# Designing a minibinder against ubiquinol cytochrome C oxidoreductase

Our target is ubiquinol cytochrome C oxidoreductase from Shimia, possibly just one domain of it.

Target sequence: MINKNNALYYLTAGWLFATVATGLYYSANSATPTADVTAQTNANLHQISVVDMAPGDTAFSGFNGKPVVIWRRSLPQMATALVQWDSSLAYDDILESLQDGSLEADMDPKQFTYLEWLVISPVDMGGIGCVTLADAGDFGGFFDPCRGTHFDLWGRVKKGPSEHDLQVVPTRFDDNRQSVLIDLTDIQRFR

Starting binder sequence: MSRRERRRRLERELREYRRQRRDYRRILEEAKAAGRPTRSVLQAMAFIKMIIEGLEEALEEVDR

Here is the predicted structure of the unmutated complex.
């Protein structure tokens, strides 16, 4: 029998699954180029340890002149991110299910990993190329102070003049979530 | 695009990011004066430095 709590989990799991599966699919597809392209792509593939990151932490990295933010979301940030993705969800219900472990138990572990972890370029290529401030702005995501653009916790434009979302970096986490492989091939270095 | 056109584009971008660096230094000082957190601004300034260094490298490659 489906009640209100079960309906919430079914809706959340279904929508999140589709989104996460799409991201994982693109990451897997980008990892099989030709030999010459493989050599260039290996210069853009980087493995980063995340073992020291606490919930809420942002790690700042850069490779080959391409800045990257790795963000381990806290439980409140994860709840905010889900509500930003699906505004029909109730923040308090999601936060409670994160706090008691039930949401994690009901989700595919890989899907939960992408809810917890965001890997993204902080450069606002939809604006004038300014570097955004992480954990800032009215939506708790990113803020471009040059033009006043606010991005949500997924890097999507929510307010302001920028024409494009921030670029999410294709990733693959290892099974024990001690490291992440990032692929910077399509990430812009300059505006 | 020709070598000369690419060079001019890179020089324009470098000027724009050097201006951005100055603007973010001002934003940092304003945050300090207001008692606001500075961590995100310092992080952005480190990224701007990285972009500038990448542009300088690209400009050297065009000249080679």
């Amino acid at each position: 029998m489906i009640n209100k709590n079960n309906a919430l989990y079914y809706l959340t799991a279904g929508w999140l699954f589709a989104t996460v599966a799409t991201g994982l699919y693109y990451s897997a597809n980008s990892a099989t180029p030709t030999a010459d392209v493989t050599a260039q792509t290996n210069a853009n593939l980087h493995q980063i340890s995340v073992v020291d990151m606490a919930p809420g932490d942002t790690a700042f990295s850069g490779f080959n002149g391409k800045p990257v933010v790795i963000w381990r979301r806290s439980l409140p940030q994860m709840a905010t991110a889900l509500v930003q993705w699906d505004s029909s969800l109730a923040y308090d219900d999601i936060l409670e299910s994160l706090q008691d472990g039930s949401l994690e138990a009901d989700m595919d572990p890989k899907q939960f990993t992408y809810l917890e972890w965001l890997v993204i370029s902080p450069v606002d290529m939809g604006g004038i190329g300014c570097v955004t401030l992480a954990d800032a702005g009215d939506f708790g995501g990113f803020f471009d102070p040059c033009r006043g653009t606010h991005f949500d916790l997924w890097g999507r434009v929510k307010k302001g003049p920028s024409e494009h979302d921030l670029q999410v970096v294709p990733t693959r986490f290892d099974d024990n979530r001690q490291s992440v492989l990032i692929d910077l091939t399509d990430i812009q270095r300059f505006r | 695009m020709s070598r000369r056109e690419r060079r001019r584009r890179l020089e324009r971008e470098l000027r724009e990011y050097r201006r951005q660096r100055r603007d973010y230094r001002r934003i940092l000082e304003e945050a300090k004066a207001a008692g606001r957190p500075t961590r995100s601004v310092l992080q952005a300034m480190a990224f701007i430095k990285m972009i500038i260094e990448g542009l300088e490298e690209a400009l050297e490659e065009v000249d080679r």

Every structure and binding outcome here comes from computational prediction, with nothing measured.

## The first helix

Let's begin with two binder replacements, E13F and Q20E. E13 rests against the target's R191, while Q20 touches target C130 and hydrogen-bonds to the backbone of V131. As a result, predicted affinity drops sharply. The variant has no reliable pose, so we can't separate the two effects.

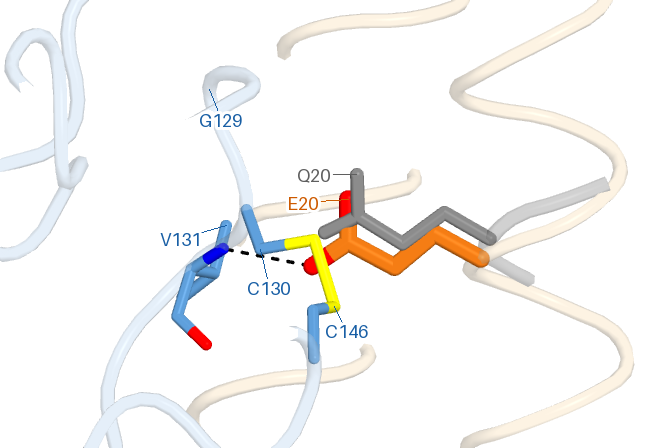
Q20E near target C130 and V131, with the old side chain gray, the new one orange and target residues blue. Only one of the repeated predictions is pictured each time, with dashes for its possible hydrogen bonds; the description keeps to bonds found in a majority of the models.

Now take Q20W alone, changing that same hydrogen-bonding glutamine. With it, the binder is predicted to bind much less tightly. Tryptophan reaches target I128, G129, C130 and C146, but the bond to V131 is gone, and extra surface apparently can't compensate.

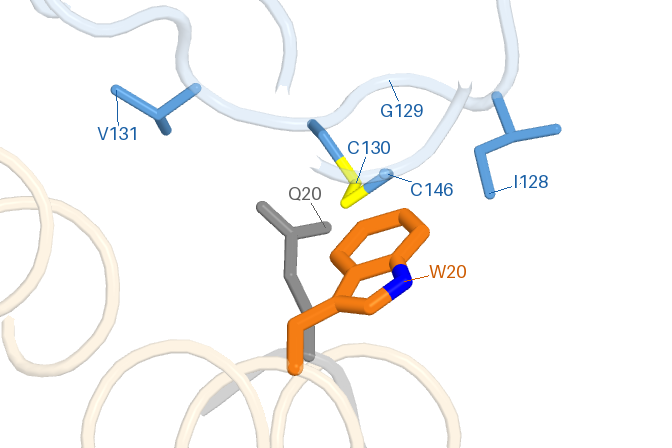
Q20W among target I128, G129, C130, V131 and C146.

Next, E16F replaces a glutamate with no consistent target contact. Here the binder ends up binding better in the prediction. The ring lies against target I128 and G129, probably covering nonpolar surface that glutamate left unused. This becomes our working design.

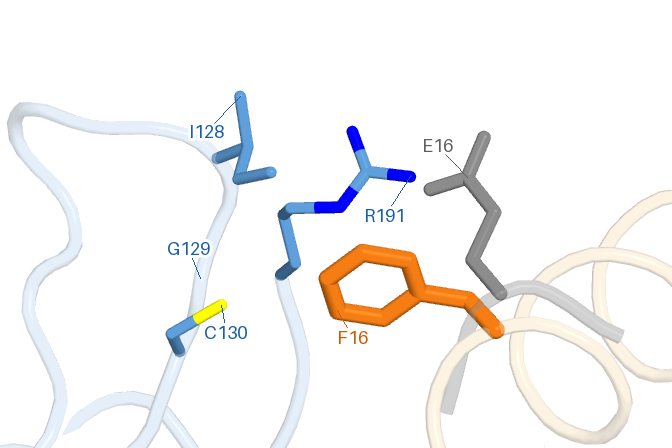
E16F beside target I128 and G129.

## The central contact surface

On the second helix, we pair S40A with I51L. S40 touches the target's L133, and I51 its P67. The predicted consequence is weakened binding. A40 only grazes target L133 and A134, L51 meets G65 instead of P67, and binder R39 loses a hydrogen bond to target T58. Either replacement might loosen the fit, and we keep neither.

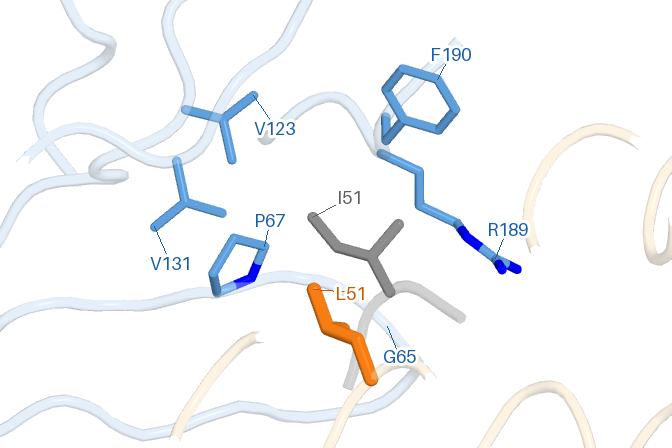
I51L near target G65, P67 and F190.

Consider A44M with G54V. A44 brushes target V131, T132 and L133, and G54 has no regular partner. As a result of this pair, computed affinity falls steeply. No dependable pose emerges. Methionine may crowd the space over V131, though valine could also be responsible.

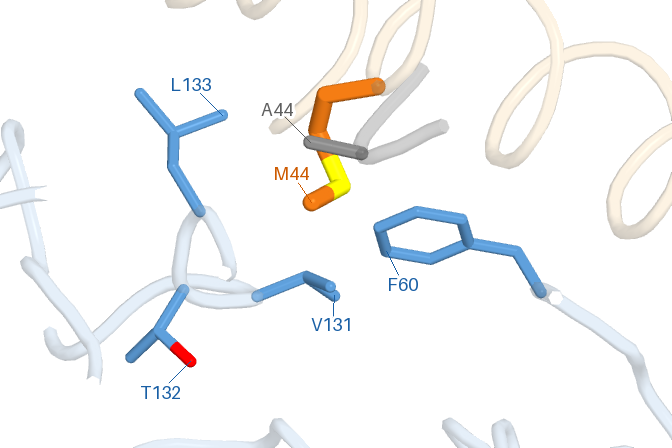
A44M facing target V131, T132 and L133.

What about A44W and I51W, at the alanine by target V131 and the isoleucine on target P67? With these, the modelled binder appears to hold the target far less tightly. Again its placement is uncertain. Two bulky rings may simply keep the helix from seating.

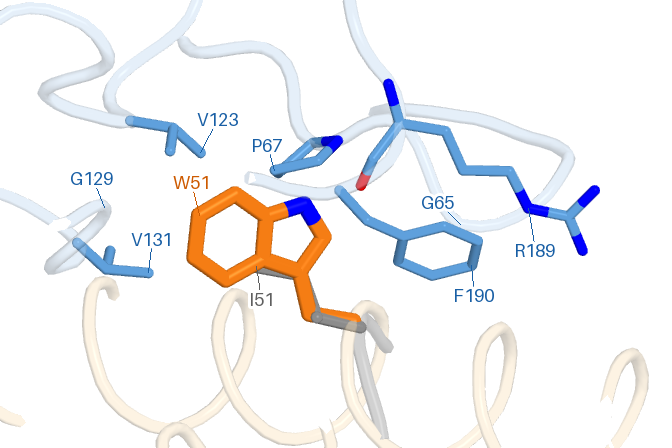
I51W near target P67, V131 and F190, with the variant laid onto the earlier design's pose.

Back on the first helix, Q20K and Y24E change two residues that hydrogen-bond to the target's V131 backbone. Y24 also touches target V131, P145 and C146. This binder ends up binding far worse in the prediction. It finds no convincing pose, plausibly because charged groups replace both neutral backbone partners.

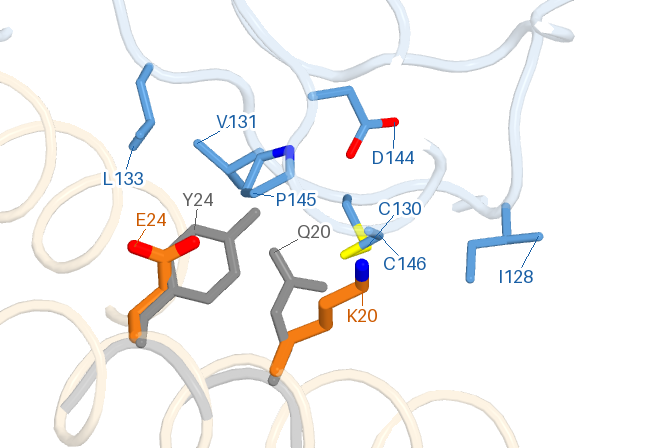
Q20K and Y24E near target C130, V131 and P145, overlaid on the earlier design's pose.

Now combine Q20F, at that same glutamine, with F47D. F47 nestles among target F60, P67, V68, V69, P122 and V131. The computed consequence is greatly weakened binding, with no trustworthy pose. Burying aspartate in that greasy pocket should be costly, but phenylalanine also lacks Q20's hydrogen-bonding group, so we can't assign the loss.

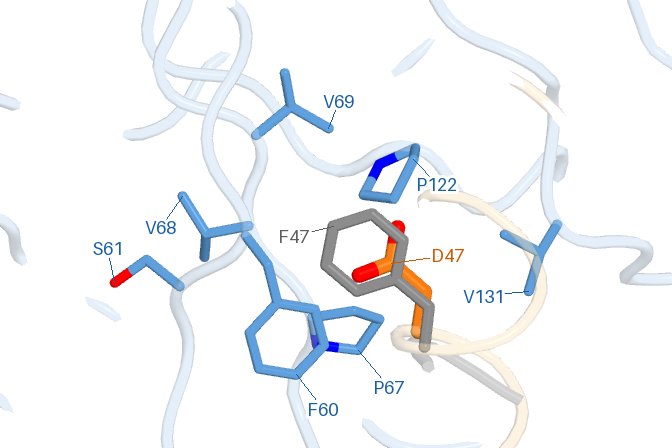
F47D among target F60, P67, V69, P122 and V131, overlaid on the earlier design's pose.

## The second helix and the target's C-terminus

Our working design still carries only E16F. We try V41I, at a valine touching target L133, together with G54S, at the glycine that lacks a partner. As a result, predicted affinity increases. I41 stays on L133, and S54 hydrogen-bonds to the target's F190 backbone, although binder R39 loses its bond to target T58. Serine may tether the target's tail and isoleucine may fit more snugly. We carry both forward.

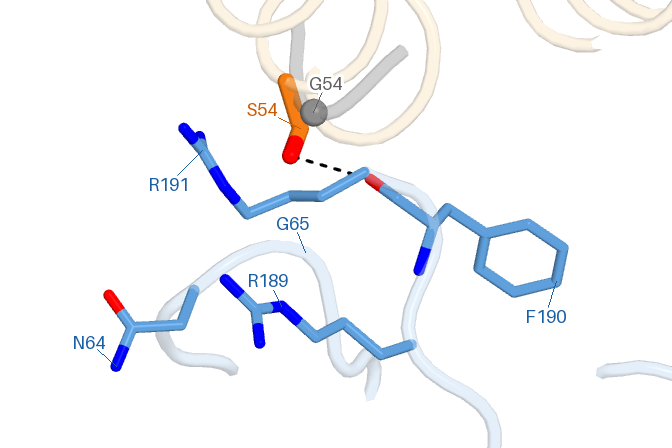
G54S beside target F190 and R191.

Then come A46L and L55Y. A46 scarcely reaches the target's F60, and L55 rests on its F190. With this pair, the binder is predicted to bind more tightly. L46 now settles against F60, Y55 spans F190 and R191, and binder Y17 picks up contact with target G129. Both larger side chains plausibly cover more surface, and both join the working design.

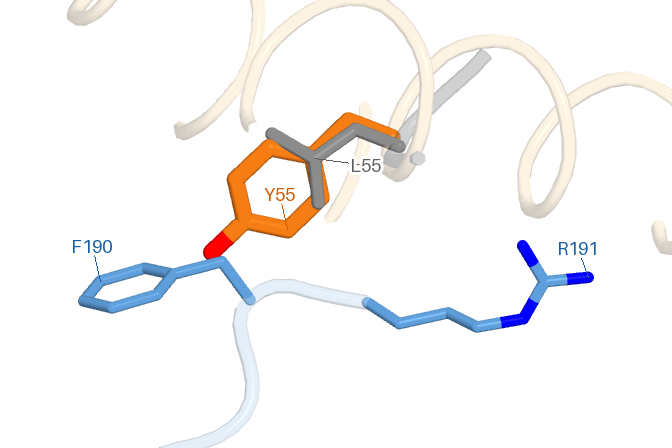
L55Y beside target F190 and R191.

## Around the target's V131 and F190

I48V shortens a side chain lying on the target's V131. The binder ends up binding worse, according to the prediction. Valine still touches V131, but binder Y24 stops packing there while Q20 starts. One missing carbon seems enough to disturb the fit.

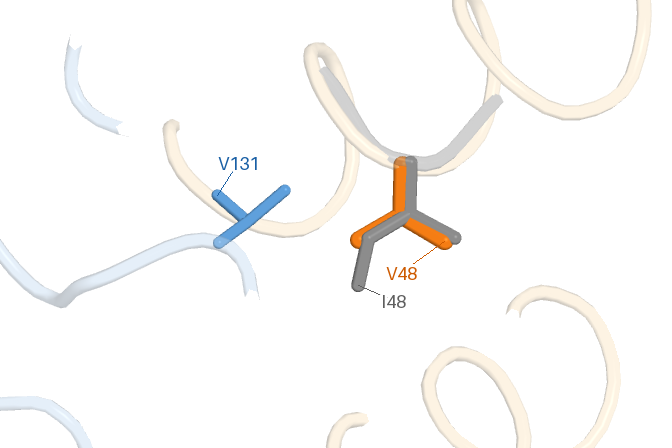
I48V beside target V131.

Starting again from the working design, we combine I48V with Y24F. Both original residues touch target V131, and Y24 also bonds to its backbone and contacts P145. The expected consequence is weakened binding. F24 touches target V131, L133 and P145 but has no hydroxyl for the hydrogen bond. Since I48V is unfavorable alone, we can't tell what the hydroxyl is worth.

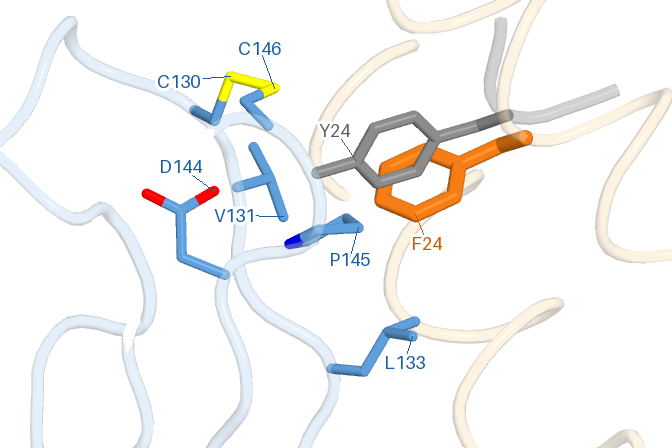
Y24F near target V131, L133 and P145.

Next, S54G and Y55L restore two starting residues. S54 hydrogen-bonds with target F190 and R191, and Y55 lies against both. As a result, modelled affinity decreases sharply. G54 makes no lasting contact, L55 keeps only F190, and binder R9 loses its hydrogen bond to target R191. The pair probably secures this tail together.

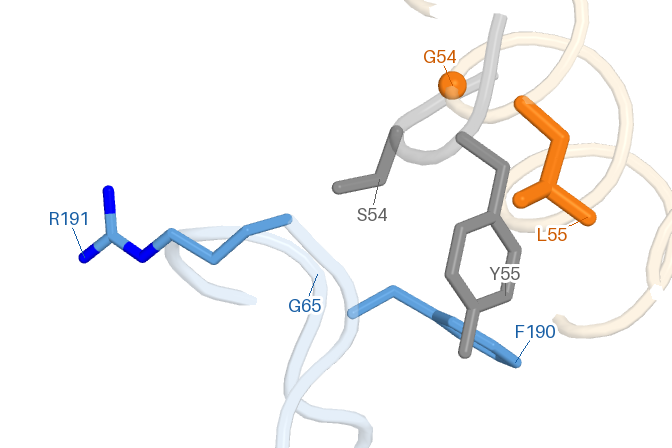
Y55L and S54G near target F190 and R191.

Return to the isoleucine on target V131, this time with I48D. The modelled binder appears to bind less tightly. Aspartate hardly reaches V131, and the binder's I27 and S40 lose their packing on target P145 and L133, respectively. As with valine, a shorter side chain seems to fill this space poorly, and here it is charged as well.

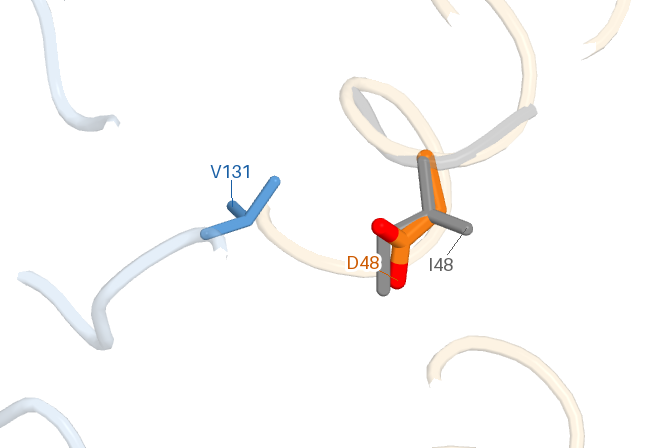
I48D beside target V131.

F16E and Y55L also restore starting residues, replacing the rings on target I128 and G129 and on target F190 and R191. For this pair, the prediction has the binder binding worse. E16 finds no stable partner, L55 touches only F190, and binder S54 loses its bond to F190. That suggests tyrosine helps position its neighbor, though the two effects aren't separated.

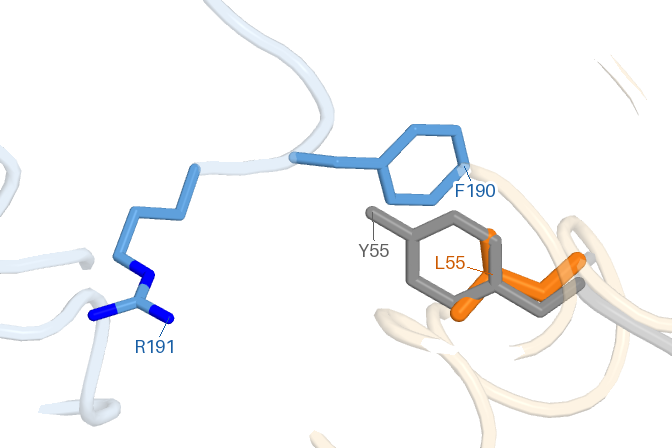
Y55L near target F190 and R191.

## What the target wants

The best design carries E16F, V41I, A46L, G54S and L55Y. It is predicted to bind far better than the start, with a confidently modelled interface.

Final binder sequence: MSRRERRRRLERELRFYRRQRRDYRRILEEAKAAGRPTRSILQAMLFIKMIIESYEEALEEVDR

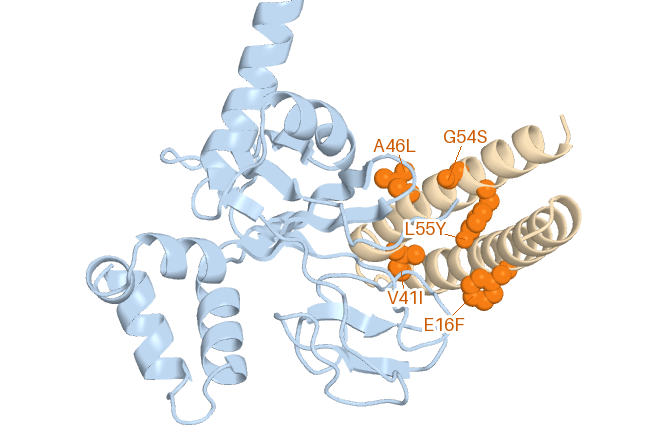
The final complex, with the target pale blue, the binder pale orange and side chains that differ from the start as orange spheres.

So what do the predictions favor? At the center, they favor a nonpolar surface, with binder F47 in the pocket around target F60, P67 and V131, and a full-length isoleucine at binder position 48. Beside it, they favor neutral hydrogen-bonding groups, with binder Q20 and Y24 meeting the target's V131 backbone.

Around the edges, they favor an aromatic ring at binder position 16, over target I128 and G129. The target's F190 and R191 appear to suit a small polar residue at binder position 54 followed by tyrosine at 55. Binder I41 on target L133 and binder L46 on target F60 fit the nonpolar pattern, though neither is tested alone.

The predictions argue against tryptophan at binder position 20 and against shortening I48. More tentatively, since these come in pairs, they discourage bulk at binder positions 44 and 51 and charge at 20, 24 and 47.